# Designing an antibody Fv against a Comamonadaceae helix-turn-helix regulator

The surface this antibody covers centres on a helix near the C-terminus of its target, a helix-turn-helix transcriptional regulator from Comamonadaceae. The helix displays acidic, amide and hydrophobic side chains, and the covered patch extends to the loop after it and the end of an earlier helix. All structures here are computed, as is every verdict on whether an edit strengthens, weakens or maintains binding; nothing is measured.

Target sequence: MQATQQDRQQPVRLEDVRQVGARIGRSKSWIHAAIKRGEFPAALRLSTRCTRWKSTDVDQWIEAQFSGMEAK

Starting Fv: VH: DVQLVESGGGLVQPGGSRKLSCAASGFTFGSSLMHWVRQAPEMGLEWVAYIFSYGNKTYYGDTVKGRFTISRDNPKNTLFLQMTSLRSEDTAMYYCARTEKIGSIYIFAMGYWGQGTSVTVSS VL: NIMLTQSPSSLAVSAGERVTMSCKSTQSLYNRNLLKNFFAWYQQKPGQSPKLLIYWASTRYSGVPDRFTGSGSGTDFTLTINSVQPEDLAVYYCHQSVSGATFGGGTKLEIK

The two are predicted to dock like this:
């Protein structure tokens, strides 16, 4: 199993593109371009104008930068 | 305040096994990427392994891959290093270390280190 | 595999002197996703655990005196101590976090 029950200490948050950009130091346009290249997690589309990311998906993407080479 | 306390070291025969523990306090352990780093006597630092905050990915240095296993118990705030097939070159001080964040931003460096636990592999 | 080569391996200087030490990487340490060099400097005083000095190549960690300055990018990095104090007696290690987490061999600084 991929997920661990032990990591339920913090709730999953839904973050908008501005919150994600602040966390990774990147613009909205960069984030969308990276999604198109398959290099950033796809957003959840909650409505036509409401897109969000799971905070846990962003966390894991950030930690994957620590191993860098595997990301490409 | 932040503390990392390693334990479980000692004298071990070649080919033996040993499990090290690192007890963490003063921070949200389950939100931190953690490392083991070792230092042989009179030698430099050698990275051993790290583990993602969720425990879902692990990475190892080439000299220990296949013999050592890093793991964590987030509810108990404890990091582990299971060592098997120990060799004399595994003799070292073993440190656990925490990857730092400033706010929600990782700095990708180890700001807090334990005091270490010594492992000696000798006949 | 990324190798880090530190130079010099050791040096001795008088208190108040300026010290420069180098670390060279076999591959670029620049992470294009986060726009940072995944490179750090650590200080280890005799009998102590390592302490973080500089992260992202040039940013001082909390509590580090401003006499410590990190510079460089990509493959070539420098640590400068702009007026060495007696308490700076230590081995200094460079470190990369692009692939795994490897350390350089260290530079031993002694104070005359």

Numbering runs sequentially along each chain, not by an antibody scheme. Binder residues are marked heavy or light, and unmarked residues belong to the target. At the start, the heavy chain lies mainly along the stretch from T56 to S67, while light CDR-L1 covers I24, R26, W30, W61 and Q65. Each candidate is made from, and compared with, the best design so far, called the parent sequence.

1. What does heavy L33R do in CDR-H1? It is predicted to destabilize the complex severely. The leucine rests against target E63 and F66, and the arginine variant cannot be placed reliably. Although arginine might seem a natural partner for E63, a long, charged side chain may fit poorly beside the F66 ring. Leucine stays.

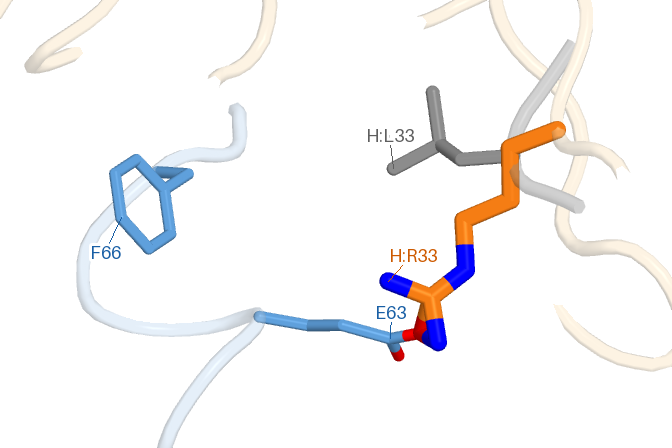
Heavy L33R near target E63 and F66, with the old side chain in gray, the new one in orange and target residues in blue. Only one of the repeated predictions is pictured each time, with dashes for its possible hydrogen bonds; the text follows the consensus of the predictions, so the two can differ.

2. How does heavy L33W fare at the same site? Computed binding is about unchanged, and the edit is not kept. Tryptophan retains the contacts with E63 and F66 and adds I62. Around it, heavy F52 trades A64 for F66, heavy Y54 leaves Q60, and heavy Y106 loses its hydrogen bond to E63. The larger ring's gains may be offset by the disturbance to its neighbours.

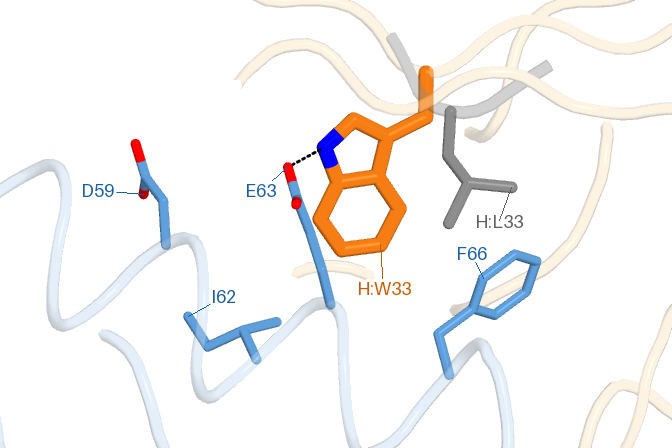
Heavy L33W with target D59, I62, E63 and F66.

3. What follows from combining heavy Y50L, S104D and I105W with light S97R? The candidate comes out behind in the prediction and is dropped. In the parent sequence, heavy Y50 lies against F66 and S67, heavy S104 meets R23, heavy I105 grazes A22 and R23, and light S97 touches F66. Removing a ring and adding a charge around F66 could be costly, but there is no dependable model of the variant and no edit can be singled out.

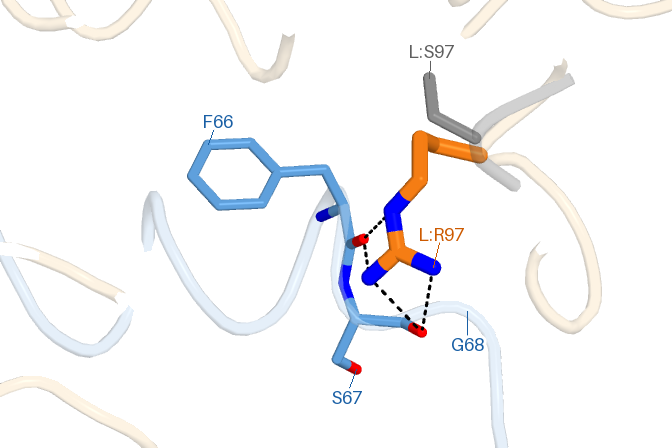
Light S97R with target F66, S67 and G68.

4. What about heavy Y106K and F108Y together with light K36Y and Y61A? Computed binding goes down, so none is retained. In CDR-H3, heavy Y106 lies on I62 and E63 and hydrogen-bonds to the latter, while heavy F108 covers I62, Q65 and F66. Neither light position has a steady target contact. More polar side chains over I62 are a plausible cause, though the edits are not separated and the new arrangement is uncertain.

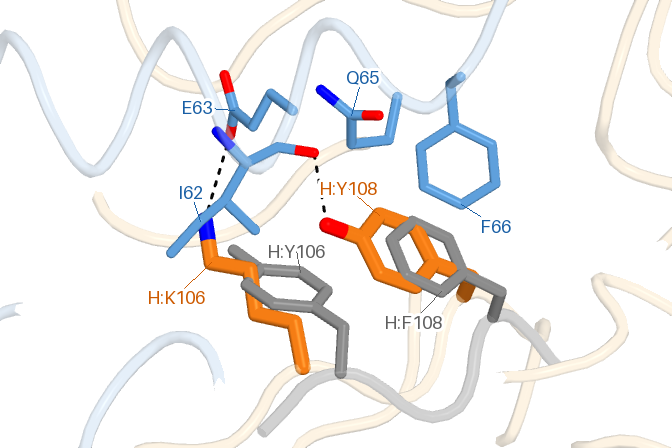
Heavy F108Y and Y106K with target I62, E63, Q65 and F66.

5. How does the complex respond to light N33E in CDR-L1? The edit is predicted to diminish binding and is discarded. The asparagine sits against W30, W61 and Q65, hydrogen-bonds to Q65, and uses its backbone to bond with R26. No trustworthy structure emerges for glutamate, but its charge may be hard to accommodate beside the tryptophans, where it would have to shed water.

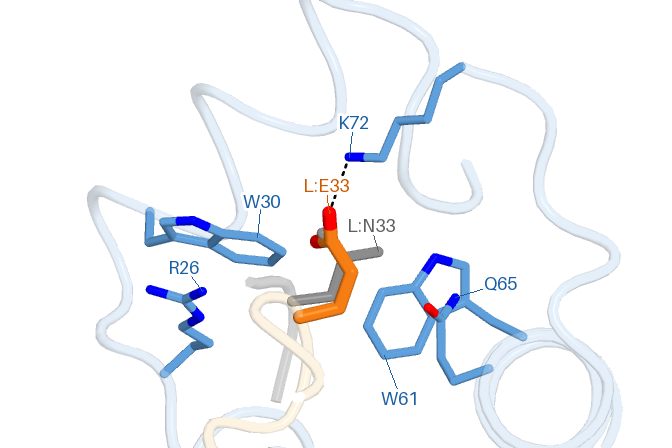
Light N33E with target R26, W30, W61, Q65 and K72.

6. What happens when heavy Y54S removes a ring from CDR-H2? The candidate comes out about level in the prediction. Tyrosine covers T56, D59 and Q60 and hydrogen-bonds to D59, whereas serine makes no lasting contact. The binder shifts: heavy Y59 moves from S67 to G68, heavy T99 reaches F66, and light V98 leaves M69. Either the tyrosine contributes little or the shift compensates. The parent sequence stands.

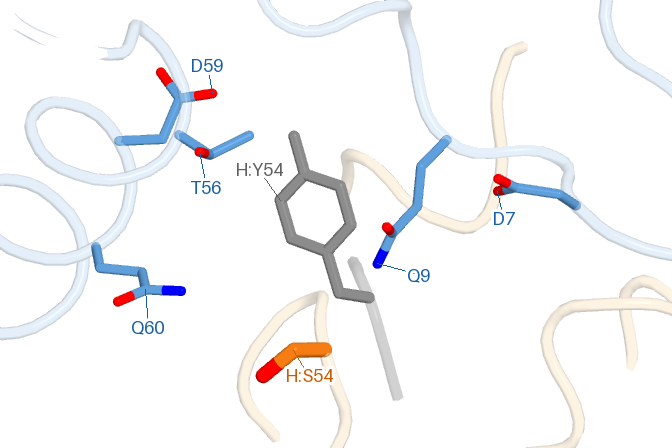
Heavy Y54S with target residues including T56, D59 and Q60.

7. Does light L34M alter the picture in CDR-L1? It is predicted to leave binding much as it is. Methionine occupies the same patch as leucine, formed by I24, W61 and Q65, and only the contact of light V98 with M69 is lost. The patch appears to accept either hydrophobic side chain, and leucine remains.

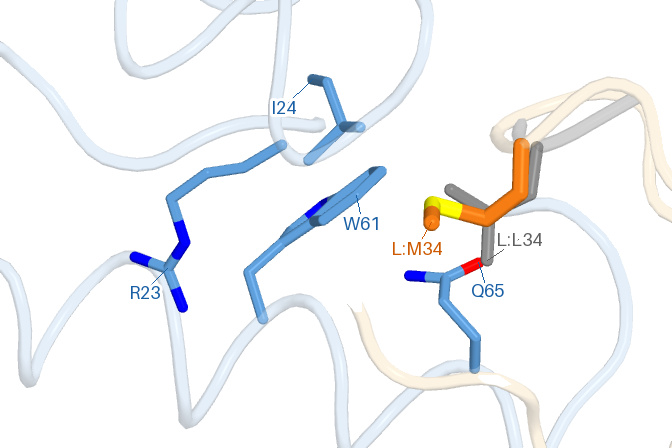
Light L34M with target R23, I24, W61 and Q65.

8. What is the effect of light N33F? Computed binding holds about steady, and the edit is not adopted. Phenylalanine preserves the backbone bond to R26 and the contacts with W30, W61 and Q65, and it also reaches E39. Its ring cannot replace asparagine's hydrogen bond to Q65, but light N31 now supplies one; light V98 again leaves M69. Set beside glutamate, this suggests that the site tolerates bulk better than negative charge.

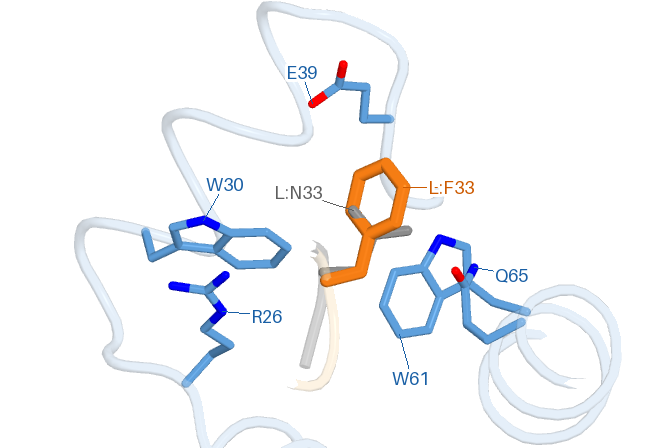
Light N33F with target R26, W30, E39, W61 and Q65.

9. Where does light F38D, also in CDR-L1, leave the design? It comes out behind in the prediction, so phenylalanine stays. The ring leans on Q65 in the parent sequence, while the aspartate variant has no reliable placement. A short, charged side chain probably cannot provide the same flat surface for the glutamine.

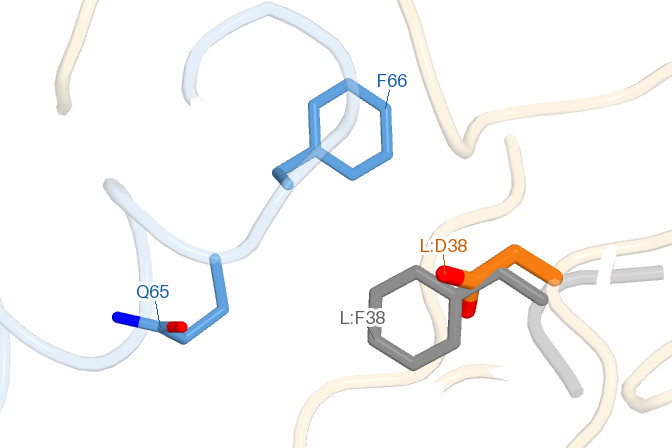
Light F38D with target Q65 and F66.

10. What does heavy Y54K do near the acidic D59? It is predicted neither to stabilize nor to destabilize the complex appreciably, and it is not kept. Lysine touches only Q60 and forms no salt bridge with D59. As the binder shifts, heavy Y59 gains E70 and light V98 loses M69. With serine also tolerated, heavy position 54 looks permissive.

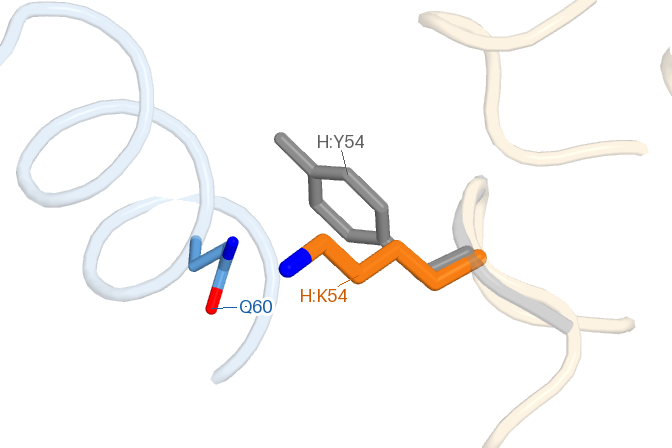
Heavy Y54K with target Q60, the old binder laid onto the new pose.

11. How do heavy Y106R and F108W perform alongside light N33Y and S97Y? Computed binding goes down sharply, and the set is rejected. The original heavy residues cover I62, E63, Q65 and F66, while light N33 lies by the target's tryptophans and light S97 adjoins F66. Several enlarged side chains might crowd the helix, but without a credible structure or separate edits the cause stays open.

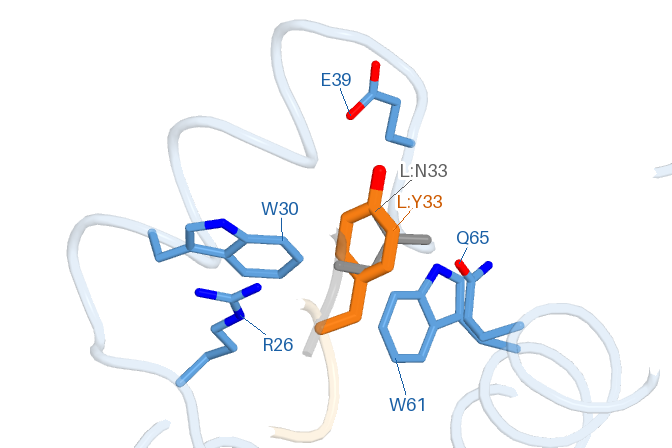
Light N33Y with target R26, W30, E39, W61 and Q65.

12. What comes of heavy F52R in CDR-H2? It is predicted to boost binding greatly, and this candidate becomes the parent sequence. Phenylalanine lies against E63 and A64, and arginine against E63 alone. The binder shifts, bringing heavy Y106 onto D59 while heavy Y59 stops packing against S67 and light V98 leaves M69. A polar, positive side chain plausibly suits this acidic face better than a nonpolar ring. No salt bridge appears, however, so the contacts do not fully explain the gain.

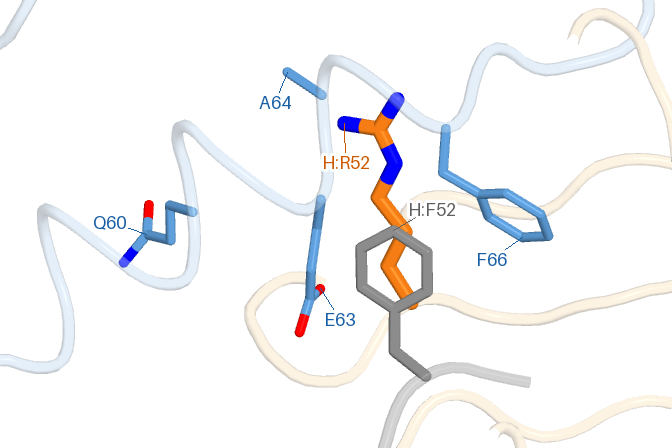
Heavy F52R with target Q60, E63, A64 and F66.

13. Does shortening a CDR-H3 side chain with heavy I105V matter? The candidate comes out roughly even with the new parent sequence in the prediction. Isoleucine only brushes A22 and R23, and valine does the same, so the missing carbon seems to do little at the interface. The edit is not taken up here.

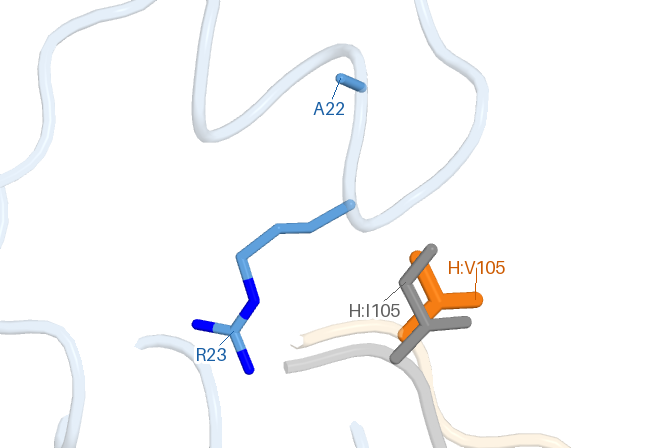
Heavy I105V with target A22 and R23.

14. How does heavy R52H compare with the arginine it replaces? Computed binding stays about the same. Histidine still lies against E63 and adds a hydrogen bond to that residue's backbone. Since histidine is often uncharged, the advantage over phenylalanine may come from polarity or hydrogen-bonding ability, with no need for a full positive charge. Arginine is carried forward.

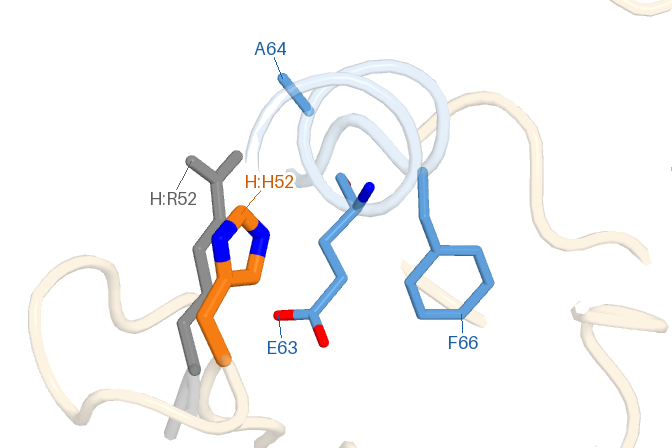
Heavy R52H with target E63, A64 and F66.

15. What does a larger ring, light F38W, bring? It is predicted to destabilize the complex and is set aside. Phenylalanine supports Q65, but tryptophan meets F66 instead, and the binder shifts. F66 loses heavy H35, heavy Y50 and light S97 while gaining light L34. Heavy P75 also reaches Q5, and light N31 bonds to the Q65 backbone. These additions apparently fail to repay the disruption around F66. Together with the aspartate result, this suggests that the site prefers a nonpolar group of phenylalanine's size.

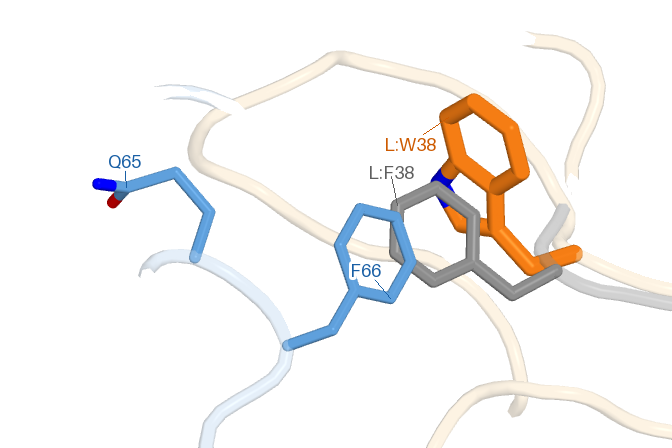
Light F38W with target Q65 and F66.

16. What is the result of heavy L33P, E100D, S104E and I105V together? Computed binding goes up by a large margin, and all four enter the parent sequence. Heavy E104 keeps serine's packing and backbone hydrogen bond with R23 and extends to form a salt bridge with R13, although it also nears the like charge of D59. Heavy P33 touches E63, as leucine does in the parent sequence. Heavy position 100 still has no steady target contact, and heavy V105 still skims A22 and R23. Elsewhere, heavy R52 gains A64 and heavy Y59 gains F66 and S67, while heavy H35 leaves F66 and heavy Y106 leaves D59. The salt bridge is an attractive explanation, but proline or aspartate could also reshape the loops. Only heavy I105V has been tried alone, with little effect.

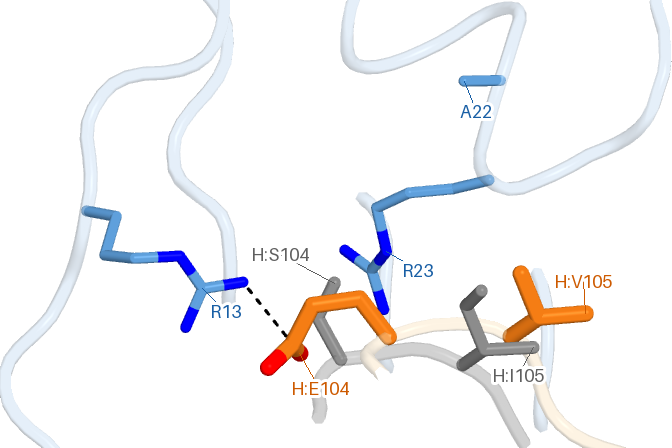
Heavy S104E and I105V with target R13, A22 and R23.

17. What does light T102I do in CDR-L3? It is predicted to preserve binding at about the same level. Threonine and isoleucine both rest against M69, so a more hydrophobic side chain seems to add little at this edge of the site. Threonine stays.

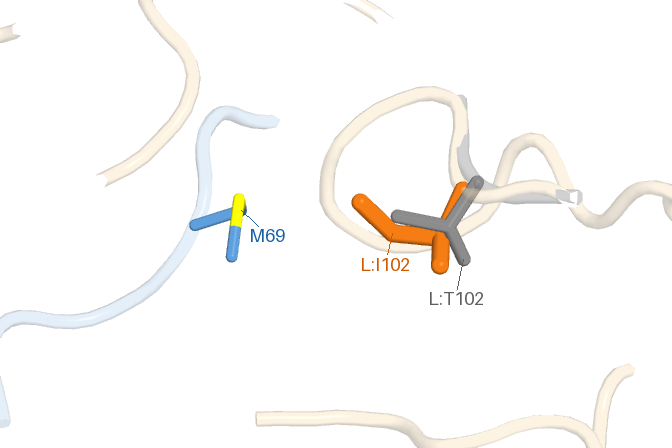
Light T102I with target M69.

The best design overall is candidate 16: VH: DVQLVESGGGLVQPGGSRKLSCAASGFTFGSSPMHWVRQAPEMGLEWVAYIRSYGNKTYYGDTVKGRFTISRDNPKNTLFLQMTSLRSEDTAMYYCARTDKIGEVYIFAMGYWGQGTSVTVSS VL: NIMLTQSPSSLAVSAGERVTMSCKSTQSLYNRNLLKNFFAWYQQKPGQSPKLLIYWASTRYSGVPDRFTGSGSGTDFTLTINSVQPEDLAVYYCHQSVSGATFGGGTKLEIK

It carries heavy L33P, F52R, E100D, S104E and I105V with an unchanged light chain. It comes out far ahead of the start in the prediction, and its interface is modelled with confidence.

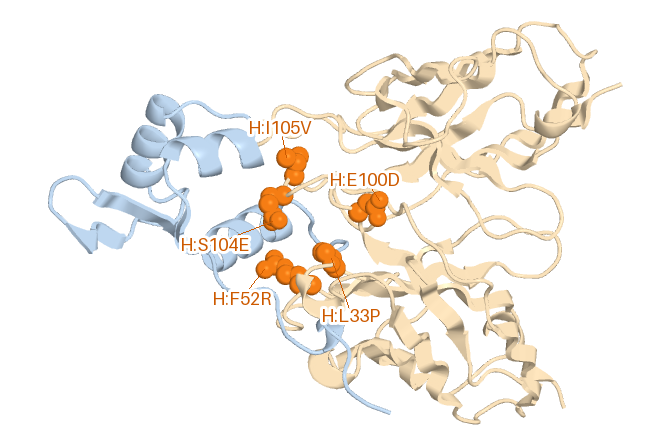
The whole final complex, with the target in pale blue, the binder in pale orange and side chains that differ from the start as orange spheres.

What, then, does this target want from a binder? The predictions favor polar partners around target E63: arginine or histidine at heavy 52, alongside hydrogen bonds from heavy S53 and Y106. They also favor the set of edits that puts proline at heavy 33 and a glutamate at heavy 104 within reach of R13, though the share of each is unknown. Aromatic rings at heavy Y50, Y106 and F108 cover I62, Q65 and F66, with the small light S97 beside them. These are best retained, bearing in mind that they are altered only in combinations.

On the light chain, the predictions favor phenylalanine at 38 against Q65, leucine or methionine at 34 against I24 and W61, and an uncharged asparagine or phenylalanine at 33. Heavy 54, heavy 105 and light 102 accept the substitutions tried. The changes to avoid are arginine at heavy 33, an acid at light 33 or 38, and added bulk, such as tryptophan at light 38, that separates target F66 from the residues around it.